User: The target is an Enterococcus protein containing a PTS EIIB type-2 domain, possibly just that domain, and the binder is a nanobody.

Target: MKKVNILCVCGAGLGTSLMAKMKVDKLLKEVGLKANVEATDAGSVRGQKVDLIVTTEAISKALGEVAGSKMVTVKNFADNAEFRNSVLPILNEFMEAGE

Starting nanobody: QVQLQESGGGLVQAGGSLRLSCAASGRTRRLYEVGWFRQAPGKEREFVTAIVVRSGYTNYADSVKGRFTISRDNAKNTAYLQMNSLKPEDTAVYYCAGSSRVVYDSSEDMKYWGQGTQVTVSS

In silico complex, binder last:
């Protein structure tokens, strides 16, 4: 079974990226999708092969296109509804593709 | 596609119990979430409860929390709604609904609908 790989990159430090990872892990459990989720800093992104990057608009602009990866930006990571609305559609796509 | 068929509705006295069933057939592998909505005369259709097929995660409307329980039998592709401590305000047509996505309580995002089963709670 192919696992989805997800990377959370939400700030210069790991604090906000770990919050994003926790929220992604909760969504994955609720929808029943198995995936590897890691939190990292922006400088480490290009050395990793991932299916989805969850990040901010600022970091997304700094990274530009990352070949082979989908990118989702979230404005307010503390807003659970916004976070879910931004991330859930991509998780549904992965579940449909894995069928 | 997916077809949904409700059963188990009827007339019951206040304080009583009923169990509704929703049998799914067709391309059931595409059924990711199953739920129940209800519509009383003159009112809009409202969310009651839903279960995510893969995870078993459940969500309930506040008005039914503690009284209603959703469950699922994976082998039979059948969801159940156990309704306890029924009140006259629970009187409605109950619809089974399903989605090929996880949509939680959104009726507009539900793709498959049953025909409905009447539940009438008398005083």
């Amino acid at each position: 079974m192919k696992k989805v790989n997800i990377l959370c990159v939400c700030g210069a430090g790991l604090g906000t990226s770990l919050m994003a990872k926790m929220k992604v892990d909760k969504l994955l459990k609720e929808v029943g999708l198995k995936a590897n989720v890691e939190a990292t800093d922006a400088g480490s992104v290009r050395g990793q092969k991932v299916d989805l990057i969850v990040t901010t608009e600022a970091i997304s602009k700094a990274l530009g296109e990352v070949a082979g990866s989908k990118m989702v930006t979230v404005k307010n990571f503390a807003d659970n509804a916004e976070f879910r609305n931004s991330v859930l559609p991509i998780l549904n796509e992965f579940m449909e593709a894995g069928e | 596609q997916v077809q949904l068929q409700e059963s188990g509705g009827g007339l019951v006295q206040a304080g009583g119990s009923l169990r509704l069933s929703c049998a799914a057939s067709g391309r059931t592998r595409r059924l990711y979430e199953v739920g129940w909505f209800r519509q009383a005369p003159g009112k809009e259709r409202e969310f009651v409860t839903a279960i995510v097929v893969r995870s078993g995660y459940t969500n309930y409307a506040d008005s039914v929390k503690g009284r209603f329980t959703i469950s699922r039998d994976n082998a039979k592709n059948t969801a159940y709604l156990q309704m306890n401590s029924l009140k006259p305000e629970d009187t409605a047509v109950y619809y089974c609904a399903g989605s090929s996505r996880v949509v939680y309580d959104s009726s507009e995002d539900m793709k498959y609908w049953g025909q409905g089963t009447q539940v009438t709670v008398s005083s």

Where is the site?

Advisor: It is mostly helical, spanning parts of target Leu27 to Gly32 and Arg84 to Glu99, and mixes hydrophobic and charged side chains. Numbering is sequential along each chain, with no antibody scheme. All structures and binding effects here are computed from modelled interfaces, not measured. Each mutant alters the parent, meaning the best nanobody so far.

User: What happens with Tyr32→Arg and Tyr104→Gly together?

Advisor: Tyr32, in CDR1, rests against target Met95 and hydrogen-bonds to its backbone. Tyr104, in CDR3, hydrogen-bonds to target Glu30 and lies against Arg84 and Leu88. Predicted affinity is lower, and the mutant has no reliable pose. Losing the ring at 104 is a plausible cause, since glycine has no side chain, but the mutations are not separated.

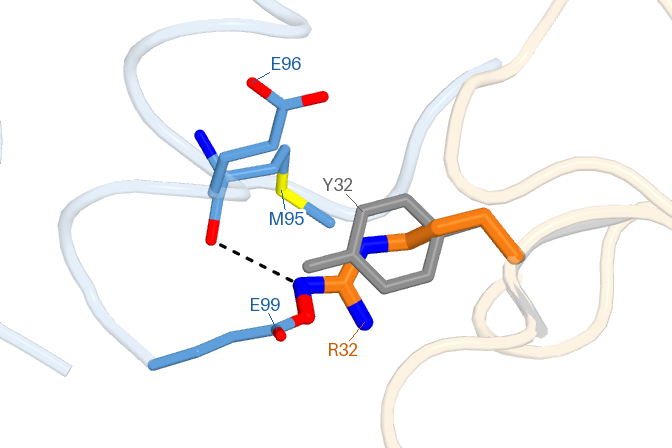
Tyr32→Arg near target Met95, Glu96 and Glu99, with the old side chain gray, the new one orange and target residues blue. Throughout, dashed lines are the polar contacts of just the one model drawn; a bond that most other predictions lack is treated as absent in the text.

User: And Arg101→Ser with Val102→Gln?

Advisor: In CDR3, Arg101 leans on target Asn92, while Val102 touches target Val31 and hydrogen-bonds through its own backbone to Asn92. The pair lowers predicted affinity and leaves the binding position uncertain. Serine may be too short, or glutamine too polar for a hydrophobic neighbor.

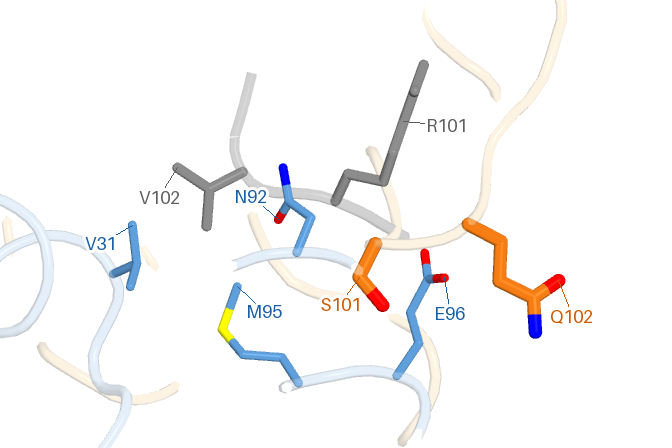
Arg101→Ser and Val102→Gln, overlaid on the parent's pose, near target Val31, Asn92, Met95 and Glu96.

User: How about Val52→Ile with Tyr57→Phe?

Advisor: Both lie in CDR2, Val52 against target Val31 and Tyr57 against target Glu30. Predicted affinity is much higher, so this mutant becomes the parent. The new residues keep the same partners, and nanobody Val102 now also reaches target Leu88. Isoleucine adds a carbon and phenylalanine drops a hydroxyl, which may make a snugger hydrophobic fit, though this mutant cannot divide the credit.

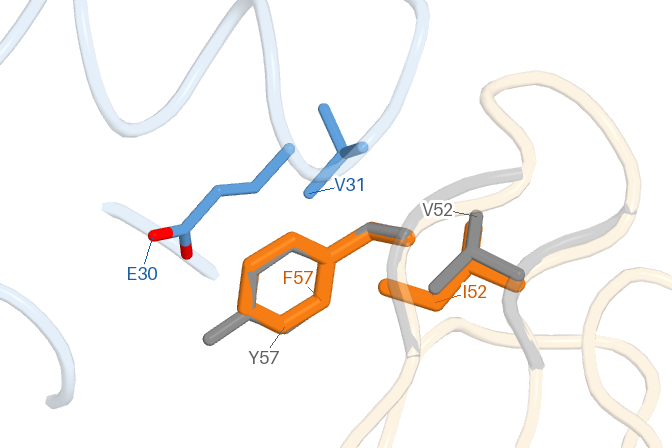
Val52→Ile and Tyr57→Phe beside target Glu30 and Val31.

User: What does Phe57→His do?

Advisor: It replaces the ring lying against target Glu30, and predicted affinity comes out much lower. Histidine touches Glu30 too, so the contacts alone don't explain the drop. Its smaller, more polar ring may cover the glutamate's carbon chain less well.

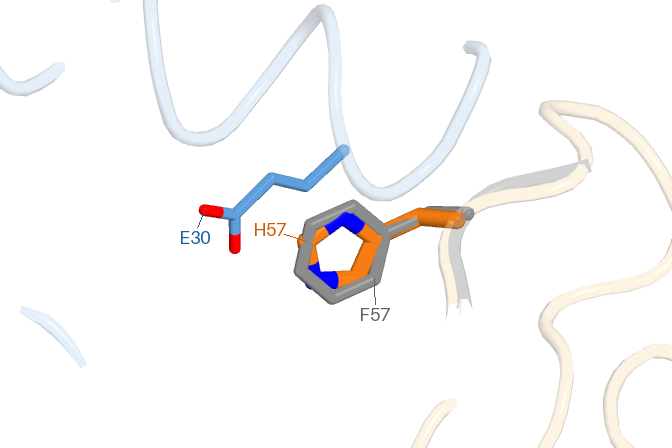
Phe57→His beside target Glu30.

User: And Met110→Phe?

Advisor: Met110, in CDR3, makes no lasting contact with the target. The mutant has higher predicted affinity and takes over as parent. Phe110 makes no lasting contact either, so the cause is unclear; it might help support the loop's shape.

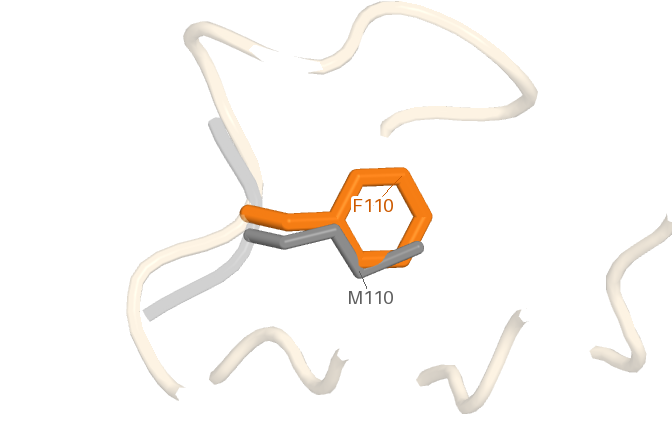
Met110→Phe, with no target residue near enough to draw.

User: What about Arg30→Tyr, Ile52→Gln and Ser55→Lys combined?

Advisor: Nanobody Arg30, in CDR1, grazes target Glu99. Ile52 sits against target Val31, and Ser55, in CDR2, hydrogen-bonds to the backbone of target Glu30. Predicted affinity is much lower, with no dependable pose. Glutamine brings polarity to a hydrophobic contact and lysine is far longer than serine, so either could be responsible, and a part for Tyr30 is not excluded.

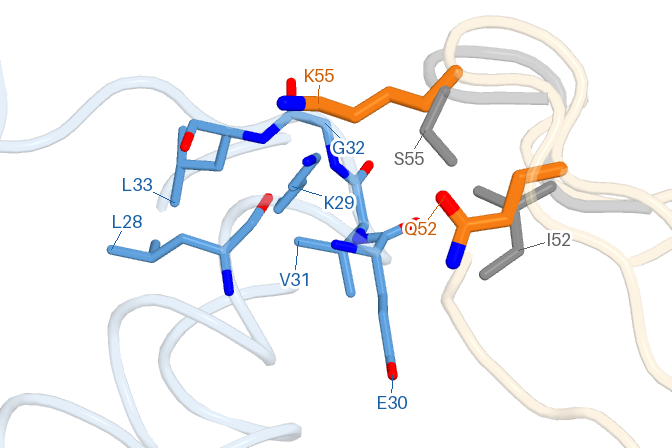
Ile52→Gln and Ser55→Lys, overlaid on the parent's pose, near target Leu28 through Leu33.

User: How does Phe57→Asp with Tyr104→Arg fare?

Advisor: Phe57 covers target Glu30. In this parent, Tyr104 hydrogen-bonds to that glutamate and nestles against target Leu27, Arg84 and Leu88. The swaps give much lower predicted affinity and no trustworthy placement. Both remove a ring, and both may cause repulsion: aspartate beside target Glu30, arginine beside target Arg84.

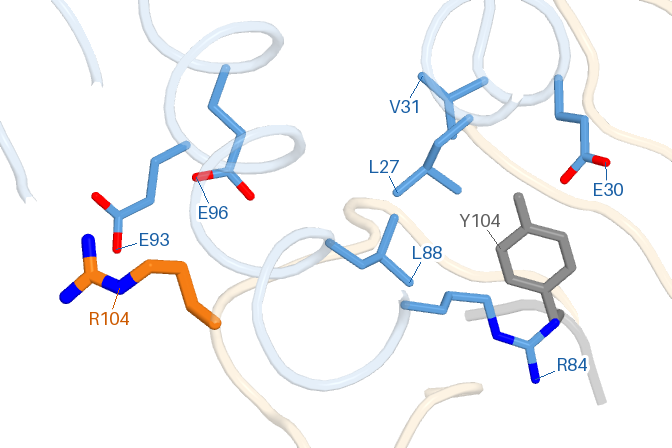
Tyr104→Arg, overlaid on the parent's pose, with target residues including Leu27, Glu30, Arg84 and Leu88.

User: What about Ser55→Arg alone?

Advisor: Ser55 makes its hydrogen bond to the backbone of target Glu30. With arginine there, predicted affinity is much lower. Arg55 bonds instead to the backbone of target Lys29 and touches target Gly32. These contacts apparently fail to compensate, perhaps because the spot suits a short side chain.

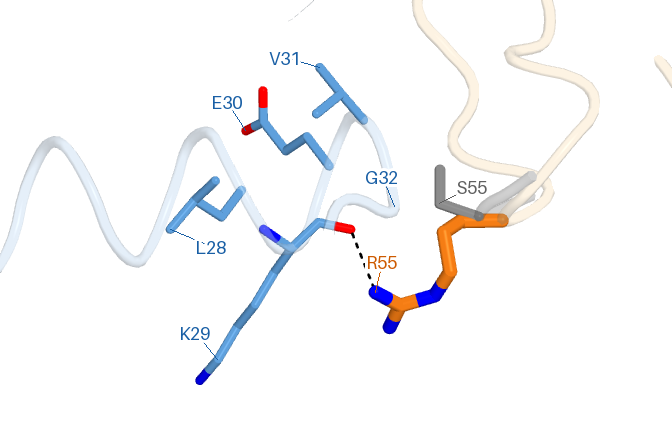
Ser55→Arg near target Leu28 through Gly32.

User: And Ser55→Asp?

Advisor: This replaces the same hydroxyl at the backbone of target Glu30. Predicted affinity is much lower here too, and the pose becomes uncertain. Serine can donate a hydrogen bond to a backbone carbonyl, which a charged aspartate cannot. Together, the two substitutions suggest a need for a small, neutral donor.

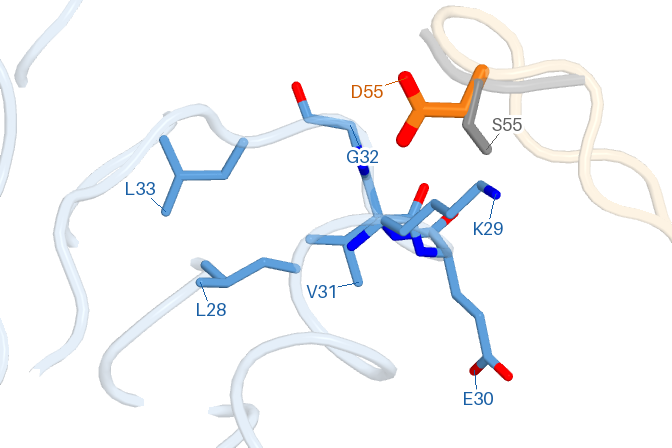
Ser55→Asp, overlaid on the parent's pose, near target Leu28 through Leu33.

User: What does Val102→Ala do?

Advisor: Val102 now sits among target Val31, Leu88 and Met95, with its backbone bonded to Asn92. Trimming it makes predicted affinity much lower, and no convincing pose emerges. Alanine could offer the same backbone bond, so the loss probably reflects the methyl groups missing from this hydrophobic patch.

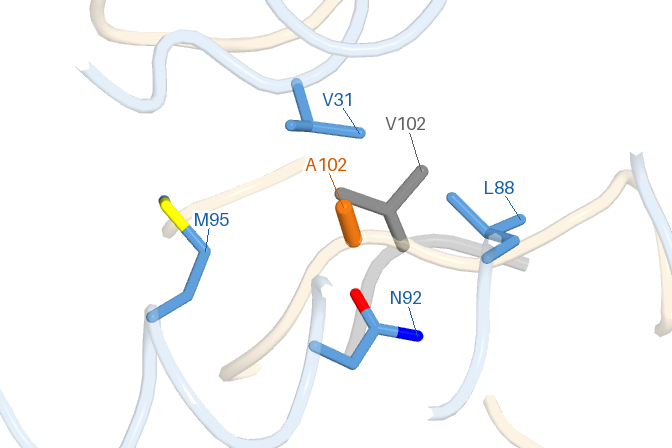
Val102→Ala among target Val31, Leu88, Asn92 and Met95.

User: What if Ile52→Val restores the starting residue?

Advisor: Ile52 rests on target Val31. The reversal has much lower predicted affinity. Valine still touches Val31, but nanobody Val102 loses its contact with target Leu88. This isolates a contribution from isoleucine, whose extra carbon may help seat the neighboring CDR3 loop.

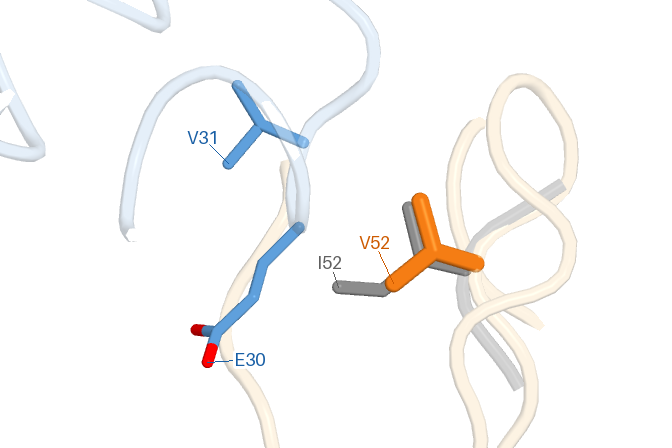
Ile52→Val beside target Glu30 and Val31.

User: How about Arg101→Asp with Tyr104→Val?

Advisor: In this parent, Arg101 lies along target Asn92 and Glu96 and forms a salt bridge with the latter. Tyr104 spans target Leu27, Arg84 and Leu88 and bonds to Glu30. Much lower affinity is predicted, without a reliable pose. Aspartate would turn the attraction to Glu96 into repulsion, while valine lacks tyrosine's reach and hydroxyl. Either might suffice.

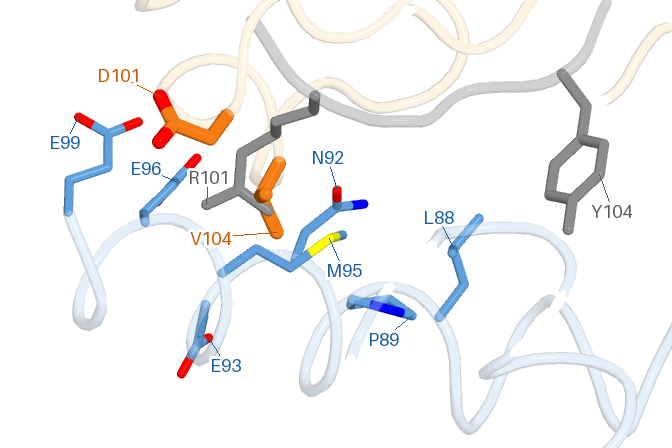
Arg101→Asp and Tyr104→Val, overlaid on the parent's pose, with target residues including Leu88, Asn92 and Glu96.

User: And Ser100→Phe with Tyr104→Gln?

Advisor: Ser100, in CDR3, just brushes target Glu96, and Tyr104 has the same contacts around target Leu88 and Glu30. For this pair, predicted affinity is much lower and the placement is unresolved. Glutamine can hydrogen-bond but lacks a broad ring, and phenylalanine may crowd position 100. Every mutant lacking Tyr104 has lost ground, though always with another mutation present.

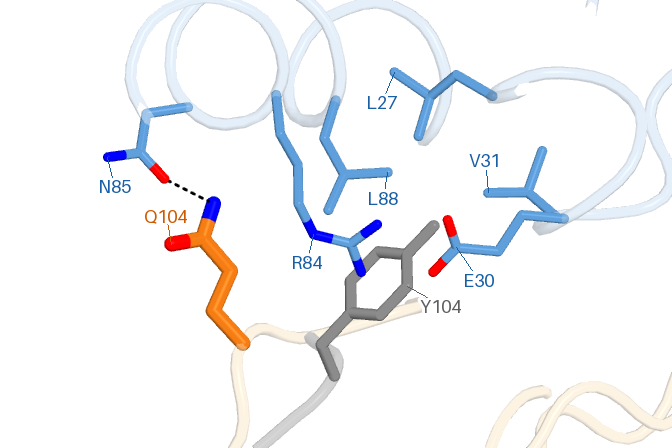
Tyr104→Gln with target residues including Leu27, Glu30, Arg84 and Leu88.

User: What about Tyr32→Arg, Arg54→Val and Asp109→Gly?

Advisor: Nanobody Tyr32 touches target Met95 and hydrogen-bonds to its backbone and to Glu99. Arg54, in CDR2, lies against target Gly32 and Met95, while Asp109, in CDR3, has no persistent target contact. Predicted affinity is higher, and all three mutations enter the parent.

Arg32 keeps the Met95 contacts, lies against target Glu99 and forms a salt bridge with it. Val54 only skims target Val31 and Gly32, and Gly109 has no steady partner. The salt bridge is a plausible source of the gain, but it is not isolated. Arg32 is tolerated here, which points toward Gly104 as the problem in the earlier pairing.

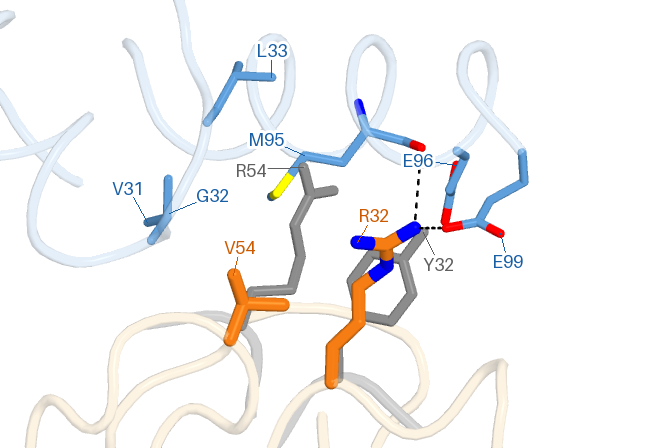
Tyr32→Arg and Arg54→Val with target residues including Val31, Gly32, Met95 and Glu99.

User: How do Arg32→Met, Ser55→Asn and Asp105→Gln fare together?

Advisor: Arg32 holds target Met95 and Glu99, Ser55 bonds to the backbone of target Glu30, and Asp105, in CDR3, grazes target Arg84. The combination brings much lower predicted affinity and no credible pose. Methionine can make neither the salt bridge nor a comparable hydrogen bond, and asparagine may be too large at 55. Losing the charge near target Arg84 could also matter.

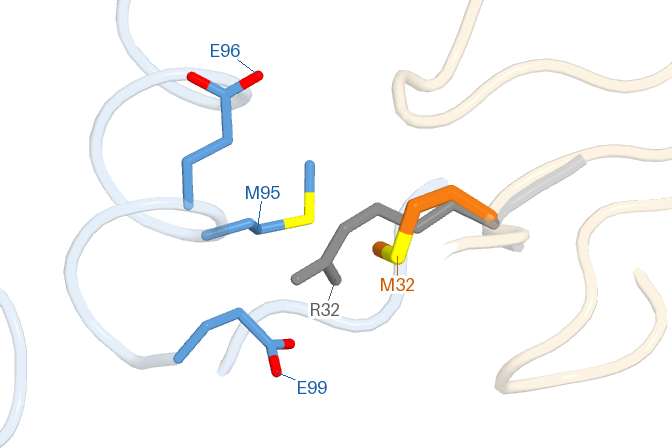
Arg32→Met, overlaid on the parent's pose, near target Met95, Glu96 and Glu99.

User: What does Ser106→Asp do?

Advisor: Ser106, in CDR3, has no regular partner on the target. Predicted affinity is about the same, so the parent keeps serine. Aspartate finds no partner either, which probably explains why the added charge matters little.

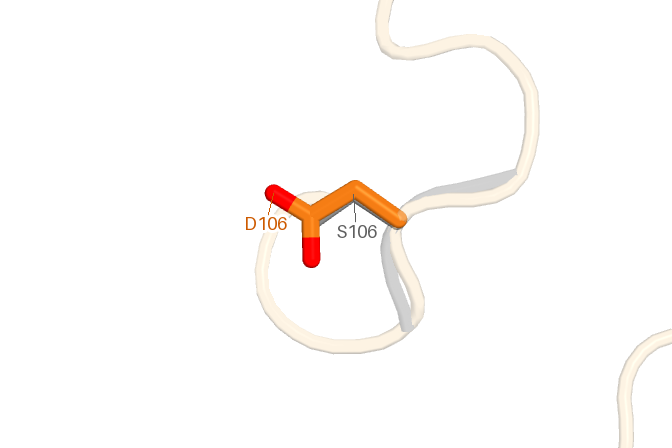
Ser106→Asp, with no target residue within drawing range.

User: And Glu33→Gln?

Advisor: Nanobody Glu33, in CDR1, makes no sustained target contact. Neutralizing it leaves predicted affinity essentially unchanged, and the parent stays. Gln33 also makes none, so this charge seems unimportant to the interface.

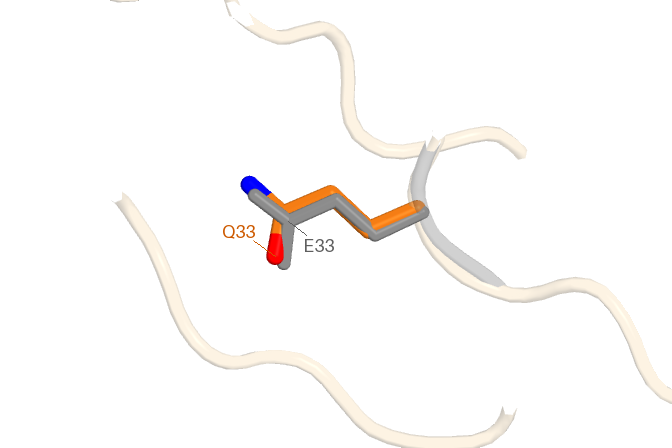
Glu33→Gln, with no target residue close enough to show.

User: What about Ser100→Thr?

Advisor: In the current parent, Ser100 has no consistent contact with the target. There is little difference in predicted affinity, and the mutation is not kept. Threonine brushes target Glu96, apparently too lightly to matter.

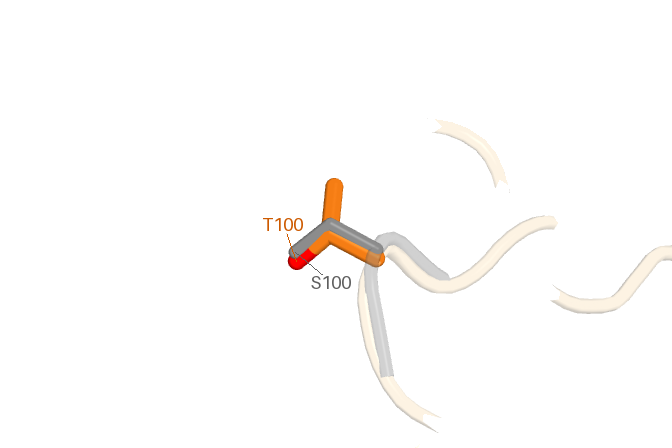
Ser100→Thr, with no target residue near enough to include.

User: Which design is best overall?

Advisor: It is the parent carrying Tyr32→Arg, Val52→Ile, Arg54→Val, Tyr57→Phe, Asp109→Gly and Met110→Phe. Its predicted affinity is much higher than the starting nanobody's, and its interface is modelled with confidence.

Final nanobody: QVQLQESGGGLVQAGGSLRLSCAASGRTRRLREVGWFRQAPGKEREFVTAIIVVSGFTNYADSVKGRFTISRDNAKNTAYLQMNSLKPEDTAVYYCAGSSRVVYDSSEGFKYWGQGTQVTVSS

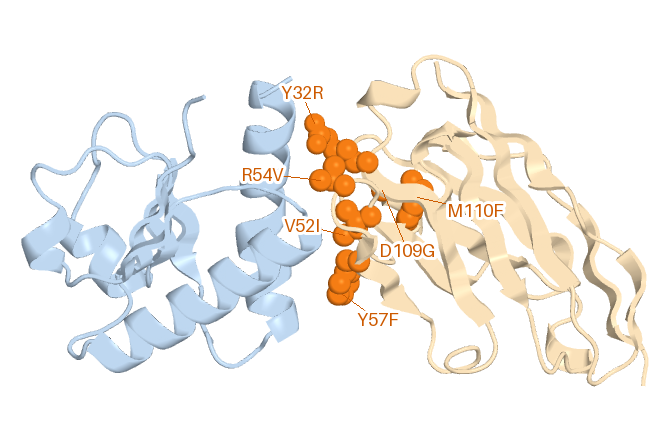
The whole final complex, with the target pale blue, the nanobody pale orange and side chains that differ from the start as orange spheres.

User: What does this target want from a binder?

Advisor: The predictions favor well-fitted hydrophobic side chains at the center: isoleucine at binder position 52 against target Val31, and valine at 102 among target Val31, Leu88 and Met95. Around target Glu30, they favor phenylalanine at 57 and a small hydrogen-bonding serine at 55.

They also favor tyrosine at 104, covering target Leu27, Arg84 and Leu88 while bonding to Glu30, and arginines at 32 and 101, paired with target Glu99 and Glu96. The evidence for these three comes only from combined mutations. Away from the contacts, phenylalanine at 110 is preferred for unclear reasons, while the changes at 33 and 106 are neutral.

The predictions argue against shrinking 52 or 102, putting histidine at 57, or placing a long or charged residue at 55. Less certainly, they discourage removing the ring at 104 or setting acidic side chains against the target's glutamates.